Target, a glutaredoxin domain-containing protein from Candidatus Thiodiazotropha taylori: MKKIIFLLLISYGAFQWYTASYGEHSGEQTKTPNKLIMYSLTTCGYCKQKVKQLNKENIKFTEYFIDTDKDKMDELNSKLINAGFKPQRYGTPIFDVHGVMLPNNPDMSLIKARLNKEHL

Starting nanobody, numbered sequentially along its chain: EVQLVESGGGLVQPGGSLRLSCAASGFTFSSAIMAWFRQAPGKEREGVSGILTSSGSTYYADSVKGRFTISSDNAKNTVYLQMNSLRPEDTAVYYCARLDSLITIGGPGDDFDYWGKGTLVTVSS

Backbone model:
């Protein structure tokens, strides 16, 4: 029983690392134009729930973990300020849909609406 | 240790100008989010202007846009607020602040992680 729980925790950790690495390697898929970027924290429950929702709907995205990647934190800060967001704290997940910034855990309907506009 | 020291406050007549300075130490200044806040008596503290020192990207509250200019001198680790066309409504204690991130867990935050002691600006005849 305890050994089974331990193996499940190791598998969960390895899955999270693979997901983070695949999200980073999905950045290479950004050589194709106009993709969805998701900025996350490794400990964010809303972010994990959003990933499940995106995967269930077969929506491709790139995920960056800004609590472990300072360059991506700085990138996100620049994007928010350049988009006219005032300097204050914003909640994760935060999305970039072709330069349109959607902070504070936007609804799937808003994300999909922005994605459909950008495919025009 | 992070330290933020404001200077340049004082008494000025309406239509006048002041330049505030914020000398910073204890962090990597060239990749920081720096901002000016103000608080008038009996009012909530409000954001005035911000700058990302790495890119020079700036933000201005609507109430000061066109009158105030934020800038940084990365060689001197200093942020400036040039205040022109001052009005009595600009009377407040002005604070320099450093924000470690625009991102928080669990919702919008309004707290910067480091604050100066403030400098008083009085606009009066």
């Amino acid at each position: 029983m305890k050994k089974i729980i331990f193996l499940l925790l190791i598998s969960y950790g390895a899955f999270q690392w693979y997901t983070a690495s695949y999200g980073e390697h999905s950045g290479e898929q950004t050589k194709t134009p106009n993709k969805l970027i998701m900025y996350s924290l490794t400990t964010c429950g809303y972010c994990k729930q959003k990933v499940k929702q995106l995967n269930k709907e077969n929506i491709k995205f790139t995920e960056y973990f800004i609590d472990t990647d300072k360059d991506k934190m700085d990138e996100l800060n620049s994007k928010l300020i350049n988009a006219g967001f005032k300097p204050q704290r914003y909640g994760t997940p935060i999305f970039d849909v072709h330069g349109v910034m959607l902070p504070n855990n936007p609804d799937m309907s808003l994300i999909k609406a922005r994605l459909n506009k950008e495919h025009l | 240790e992070v330290q933020l020291v404001e200077s340049g406050g004082g008494l000025v007549q309406p239509g006048g100008s002041l330049r505030l300075s914020c000398a910073a130490s204890g962090f990597t200044f060239s990749s920081a989010i720096m901002a000016w806040f103000r608080q008038a008596p009996g009012k909530e503290r409000e954001g005035v202007s911000g700058i990302l020192t790495s890119s020079g990207s700036t933000y201005y509250a609507d109430s000061v846009k066109g009158r105030f200019t934020i800038s940084s001198d990365n060689a001197k680790n200093t942020v400036y607020l040039q205040m022109n066309s001052l009005r009595p409504e600009d009377t407040a204690v002005y604070y320099c602040a450093r924000l470690d991130s625009l991102i928080t867990i669990g919702g919008p935050g309004d707290d910067f992680d480091y604050w100066g002691k403030g400098t008083l600006v009085t606009v009066s005849s």

The site centred on a helical stretch of the target, including N77, S78, I81 and N82, and the loop running from G84 to T92. The nanobody's CDR2 met the helix through L52 and S57, and the loop through Y59. In CDR3, L102 and I103 made hydrophobic contacts, D100 formed a salt bridge with target R89, and the backbones of L102 and T104 hydrogen-bonded to that of target Y90. All structures and effects on binding were computed, not measured. Each mutant was built on, and compared with, the best design so far, called the template.

The L102R+D111T mutant was predicted to bind more weakly than the starting design. In CDR3, L102 had rested against target N77, L80, I81 and P87, while D111 had only grazed target R89. The mutant could not be placed reliably on the target. A charged arginine probably suited leucine's largely nonpolar surroundings poorly, although the two swaps were not separated.

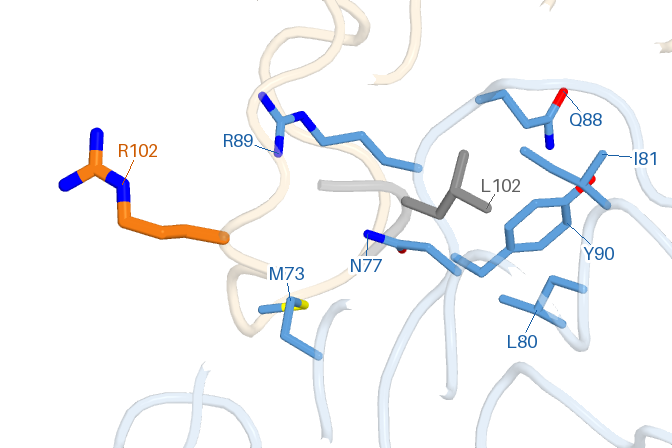
L102R laid onto the earlier pose near target N77, L80, I81 and Y90, with the old side chain gray, the new one orange and target residues blue. Each close-up shows one of several predicted models, with close polar atoms joined by dashes; only those that persist from model to model count as bonds in the text.

I103F also weakened predicted binding. The CDR3 isoleucine had packed against target I66, L76 and I94, and with phenylalanine no dependable pose emerged. Both side chains are hydrophobic, so the difficulty may have been fitting a larger, rigid ring with the loop arranged as it was in this template.

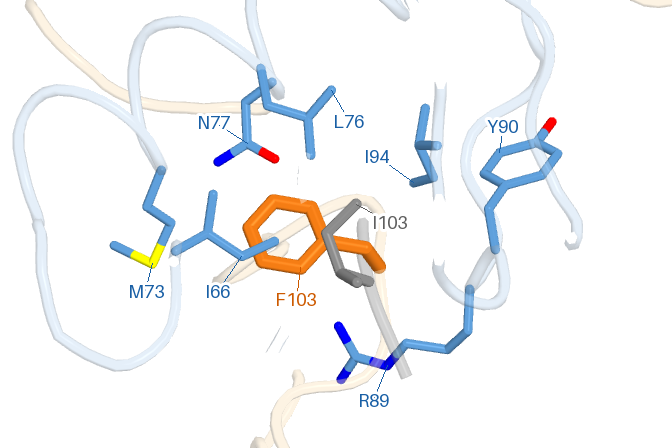
I103F with target I66, M73, L76 and I94.

With F112Y, the nanobody was predicted to bind much more tightly. F112, late in CDR3, had made no consistent contact, whereas tyrosine packed against target P87 and hydrogen-bonded to its backbone. The swap added only a hydroxyl, which plausibly anchored this end of the loop.

Contacts shifted elsewhere too. Binder I103 reached target L41, P108 reached target N104, and D110 reached target Q88. Binder S101 lost its backbone hydrogen bond with target R89, and L102 lost touch with target L80. This mutant became the template.

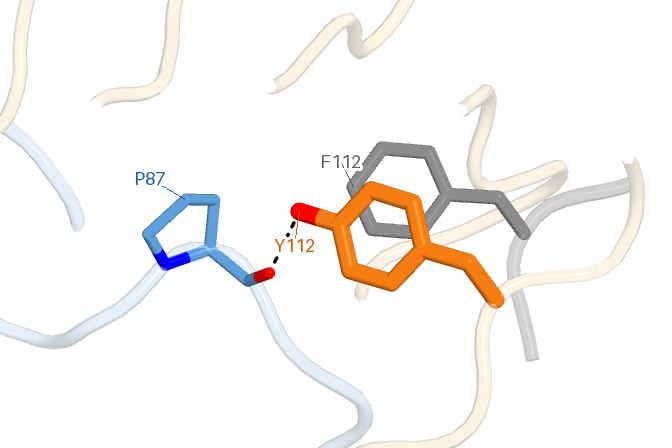
F112Y beside target P87.

S57G+L99G+Y112R was predicted to bind far more weakly, and its position on the target was uncertain. In CDR2, S57 had touched target I81 and hydrogen-bonded to N82, while L99 in CDR3 had lain against target Q88 and R89. The glycines removed both side chains, and arginine replaced the ring at target P87. Any of these losses could have mattered.

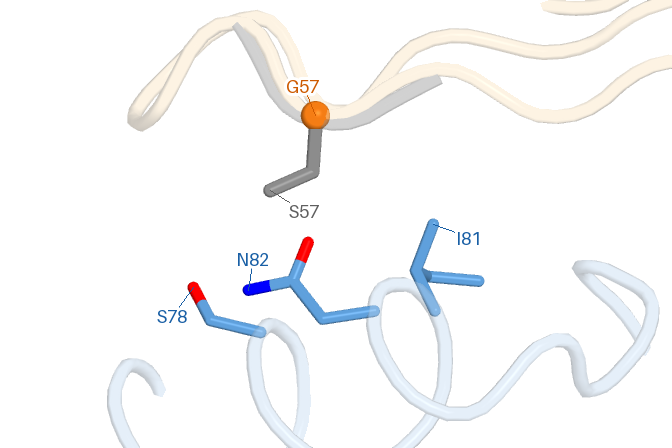
S57G laid onto the earlier pose near target S78, I81 and N82.

Predicted binding also fell steeply for L99R+Y112F, which yielded no reliable pose. Returning to phenylalanine removed the hydroxyl that had bonded to target P87, and arginine put a positive charge where leucine had packed against target R89. Given the earlier gain from tyrosine, the reversal was a likely contributor, and charge repulsion may have added to it.

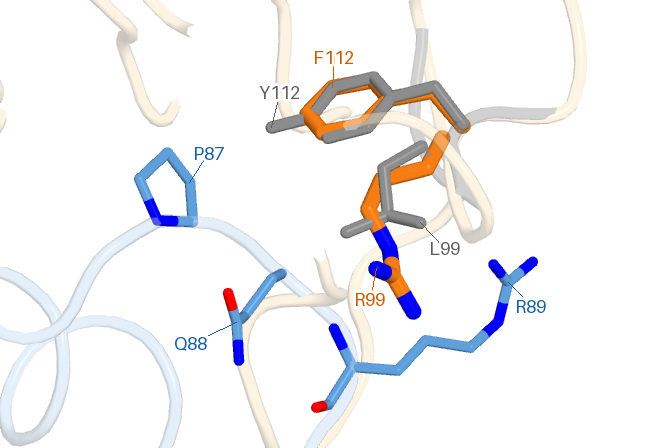
L99R+Y112F laid onto the earlier pose near target P87, Q88 and R89.

The L102E+G107A mutant was predicted to bind much more weakly. L102 had sat among target N77, I81, P87 and Q88, and G107, further along CDR3, had brushed target R89 and G91. No trustworthy complex was obtained. Partly burying a carboxylate in place of leucine would be costly, and alanine may also have restricted a bend that glycine allowed.

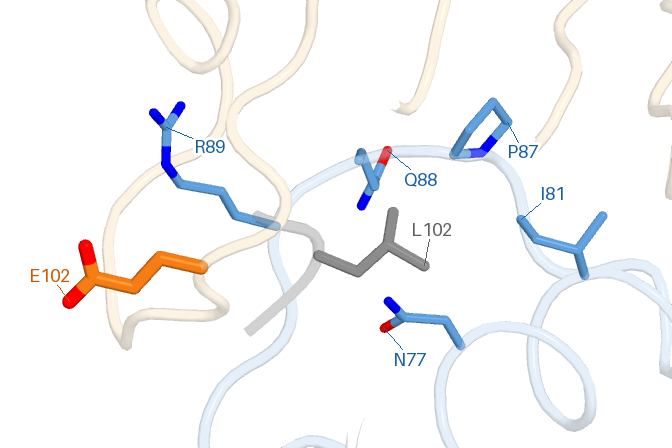
L102E laid onto the earlier pose near target N77, I81, P87 and Q88.

G109D alone gave much weaker predicted binding. This CDR3 glycine had shared a backbone-to-backbone hydrogen bond with target R89. An aspartate next to an arginine might seem complementary, yet the mutant found no convincing pose. The contacts did not explain the result, though the loop in this template may have struggled to accommodate the new side chain.

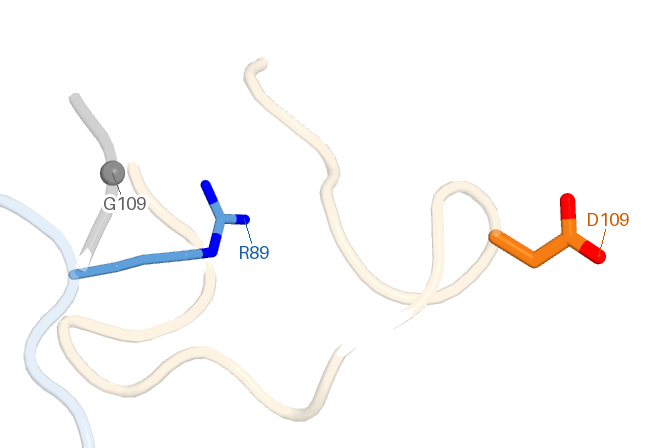
G109D laid onto the earlier pose beside target R89.

L52F+L102F was predicted to bind far more weakly than the template. The two leucines, one in CDR2 and one in CDR3, had both packed against target N77 and I81. Phenylalanines kept the hydrophobic character but left the pose unresolved, suggesting that one or both rings crowded this part of the helix.

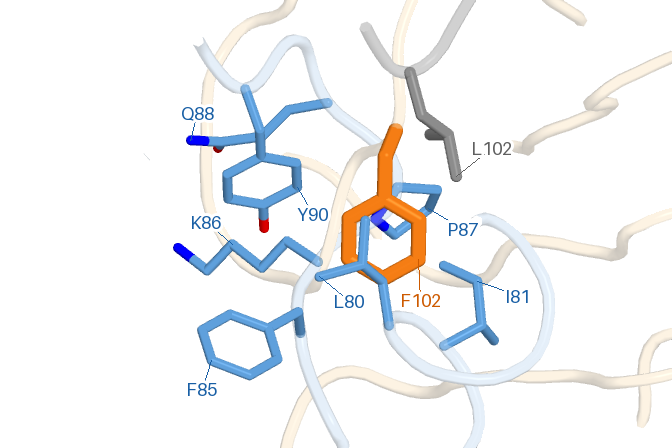
L102F laid onto the earlier pose near target L80, I81, F85 and P87.

For L102S+T104V+G107Y, predicted binding was again much weaker, with no well-defined pose. Serine removed most of the nonpolar surface at binder position 102. Valine took the hydroxyl from T104, which had packed against target R89 while its backbone bonded to Y90, and tyrosine put a large ring in place of a glycine. Lost packing and a distorted CDR3 were both plausible causes.

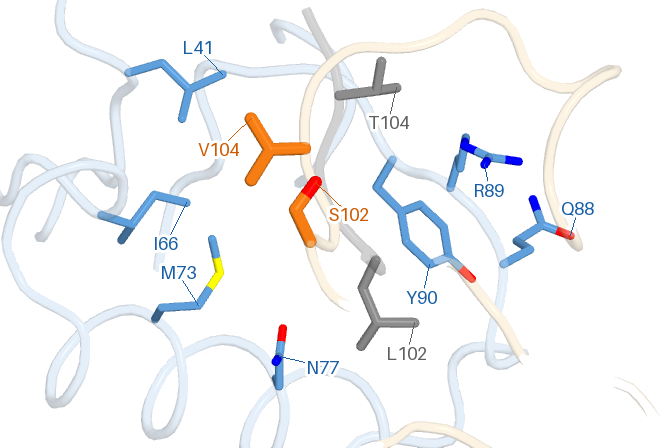
L102S+T104V laid onto the earlier pose near target N77, Q88, R89 and Y90.

I105W+G107Q was predicted to bind much more weakly. Tryptophan still packed against target L41, as the CDR3 isoleucine had, but glutamine lost the glycine's faint contacts with target R89 and G91. Binder D100 gained a salt bridge with target R89, while D110 left target Q88. These modest changes did not readily account for so large a drop, but the extra bulk had reached no new packing partner.

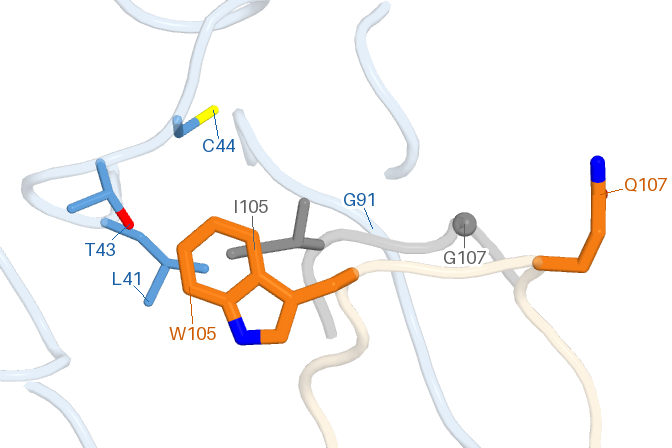
I105W+G107Q with target L41, T43, C44 and G91.

The triple mutant S57R+G107D+D111P was predicted to bind far more weakly and could not be positioned with confidence. Arginine replaced the small hydrogen-bonding partner of target N82, and aspartate replaced the glycine near target G91. Binder D111 had made a backbone hydrogen bond to target R89, which proline, being rigid and lacking an amide hydrogen, may have disrupted. The individual effects remained unknown.

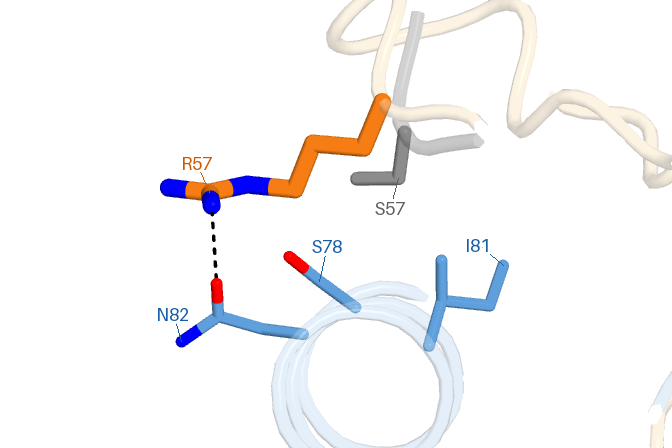
S57R with target S78, I81 and N82.

I105G+G109D was predicted to bind more tightly. G105 only skimmed target L41 and T92, giving up the isoleucine's packing. D109 kept the backbone bond to target R89 and added both packing and a salt bridge with it, and binder T104 gained a backbone-to-backbone bond with target T92.

G109D alone had fared badly on the same template, so I105G made the difference between the two mutants. Glycine may have given CDR3 the freedom to seat the aspartate, although I105G was never tested alone. Both swaps were carried into the new template.

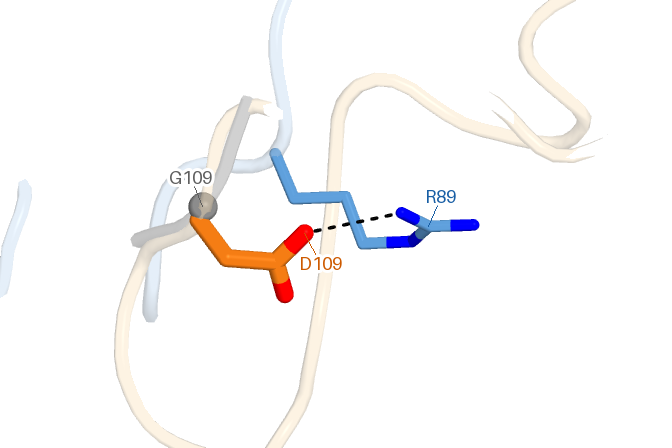
G109D beside target R89.

S57T+Y59K, both in CDR2, was predicted to bind much more weakly. Y59 had spread across target G84, F85, K86 and P87, and S57 had bonded to target N82. The mutant had no reliable pose. Threonine kept a hydroxyl, so the likelier culprit was lysine, which traded a broad ring for a positive charge near target K86, though neither swap was isolated.

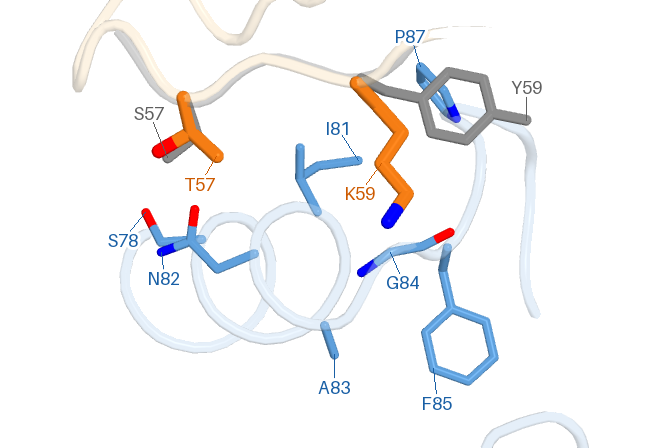
S57T+Y59K laid onto the earlier pose near target I81, N82, F85 and P87.

With L102I+I103L+D109A, predicted binding was far weaker and the pose uncertain. L102 had packed against target N77, I81 and P87, and I103 against target L41, I66, M73 and L76. Exchanging these isomers preserved their size but moved their branch points, which can spoil a close fit. Alanine also removed the carboxylate paired with target R89, so shape and charge could both have contributed.

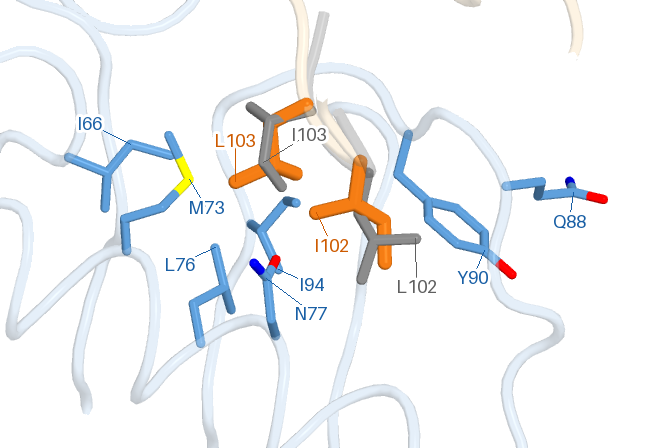
L102I+I103L with target I66, M73, L76, N77 and Y90.

D109R+D113N was also predicted to bind much more weakly, and no credible placement was found. Both CDR3 aspartates had formed salt bridges with target R89. Reversing one charge and neutralizing the other probably turned an attractive patch into a repulsive one.

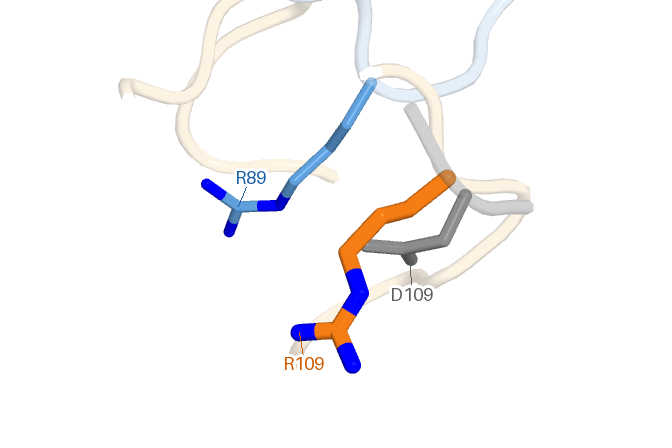
D109R beside target R89.

The S101Q mutant was predicted to bind more weakly. This CDR3 serine had only brushed target Q88 and R89, and glutamine kept just the faint R89 contact. Nearby, binder I103 exchanged target L41 for I94, and T104 lost its backbone bond with target T92. The longer side chain seemed to act indirectly, by shifting the loop.

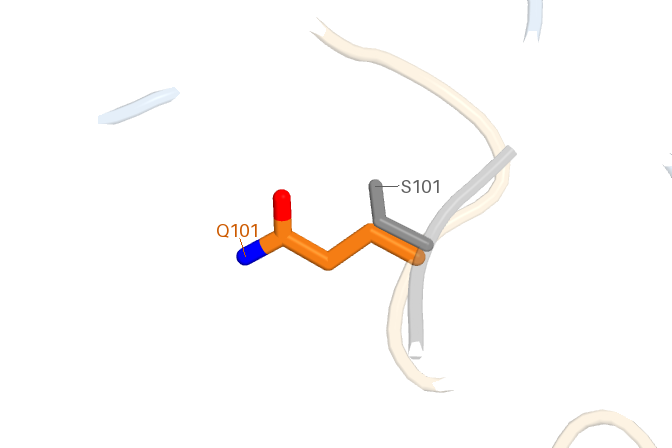
S101Q, with no target residue close enough to be drawn.

S57D+I103F+D110E was predicted to bind more tightly and became the template. D57 kept the serine's contacts with target I81 and N82 and added a hydrogen bond to target S78. E110, one methylene longer than aspartate, still packed against target Q88 and now formed a salt bridge with target K86. F103 packed against target L41, I66 and M73 but lost L76, and binder T104 gained another hydrogen bond with target T92.

I103F had weakened predicted binding in the starting design. Here the altered CDR3 may have accommodated the ring, or the two acidic swaps may have outweighed its cost.

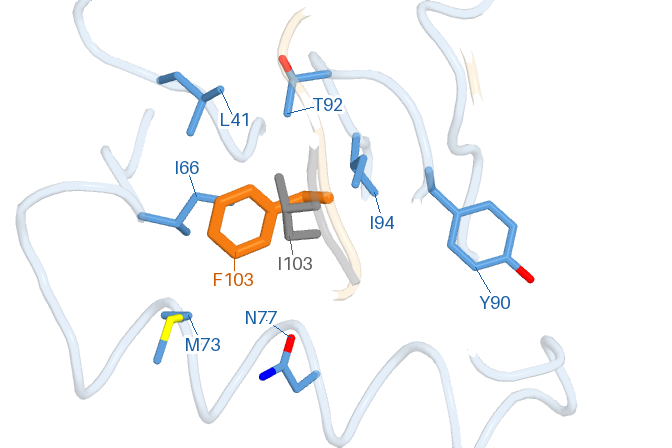
I103F with target L41, I66, M73 and Y90.

That mutant was the best overall. It carried S57D, I103F, I105G, G109D, D110E and F112Y, had a confidently modelled interface, and was predicted to bind much more tightly than the starting nanobody.

Final sequence: EVQLVESGGGLVQPGGSLRLSCAASGFTFSSAIMAWFRQAPGKEREGVSGILTSSGDTYYADSVKGRFTISSDNAKNTVYLQMNSLRPEDTAVYYCARLDSLFTGGGPDEDYDYWGKGTLVTVSS

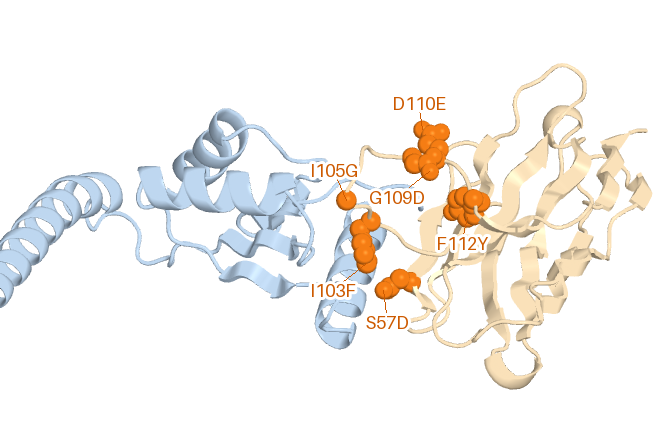
The final complex, with the target pale blue, the binder pale orange and side chains that differ from the start as orange spheres.

Taken together, the predictions favored a CDR3 that followed the target loop, with backbone bonds from binder positions 102 and 104 to target Y90 and T92. The clearest single gain came from tyrosine at 112, offering a ring and a hydroxyl to target P87. Acidic side chains suited the basic residues: aspartates at 109 and 113 for target R89, the former accompanied by glycine at 105, and glutamate at 110 for target K86. Leucines at 52 and 102 covered target N77 and I81, L99 lay against target Q88 and R89, and a hydrophobic residue at 103 met target I66 and its neighbours. In CDR2, the favored designs had serine or aspartate at 57 for target N82 and tyrosine at 59 across the target loop.

The predictions argued against positive charge near target K86 and R89, lengthening S101, and replacing L102 or G107, although the evidence on all but S101 came from combined swaps. They also favored judging each swap in its context, since G109D and I103F each scored a predicted loss alone yet belonged to the best design.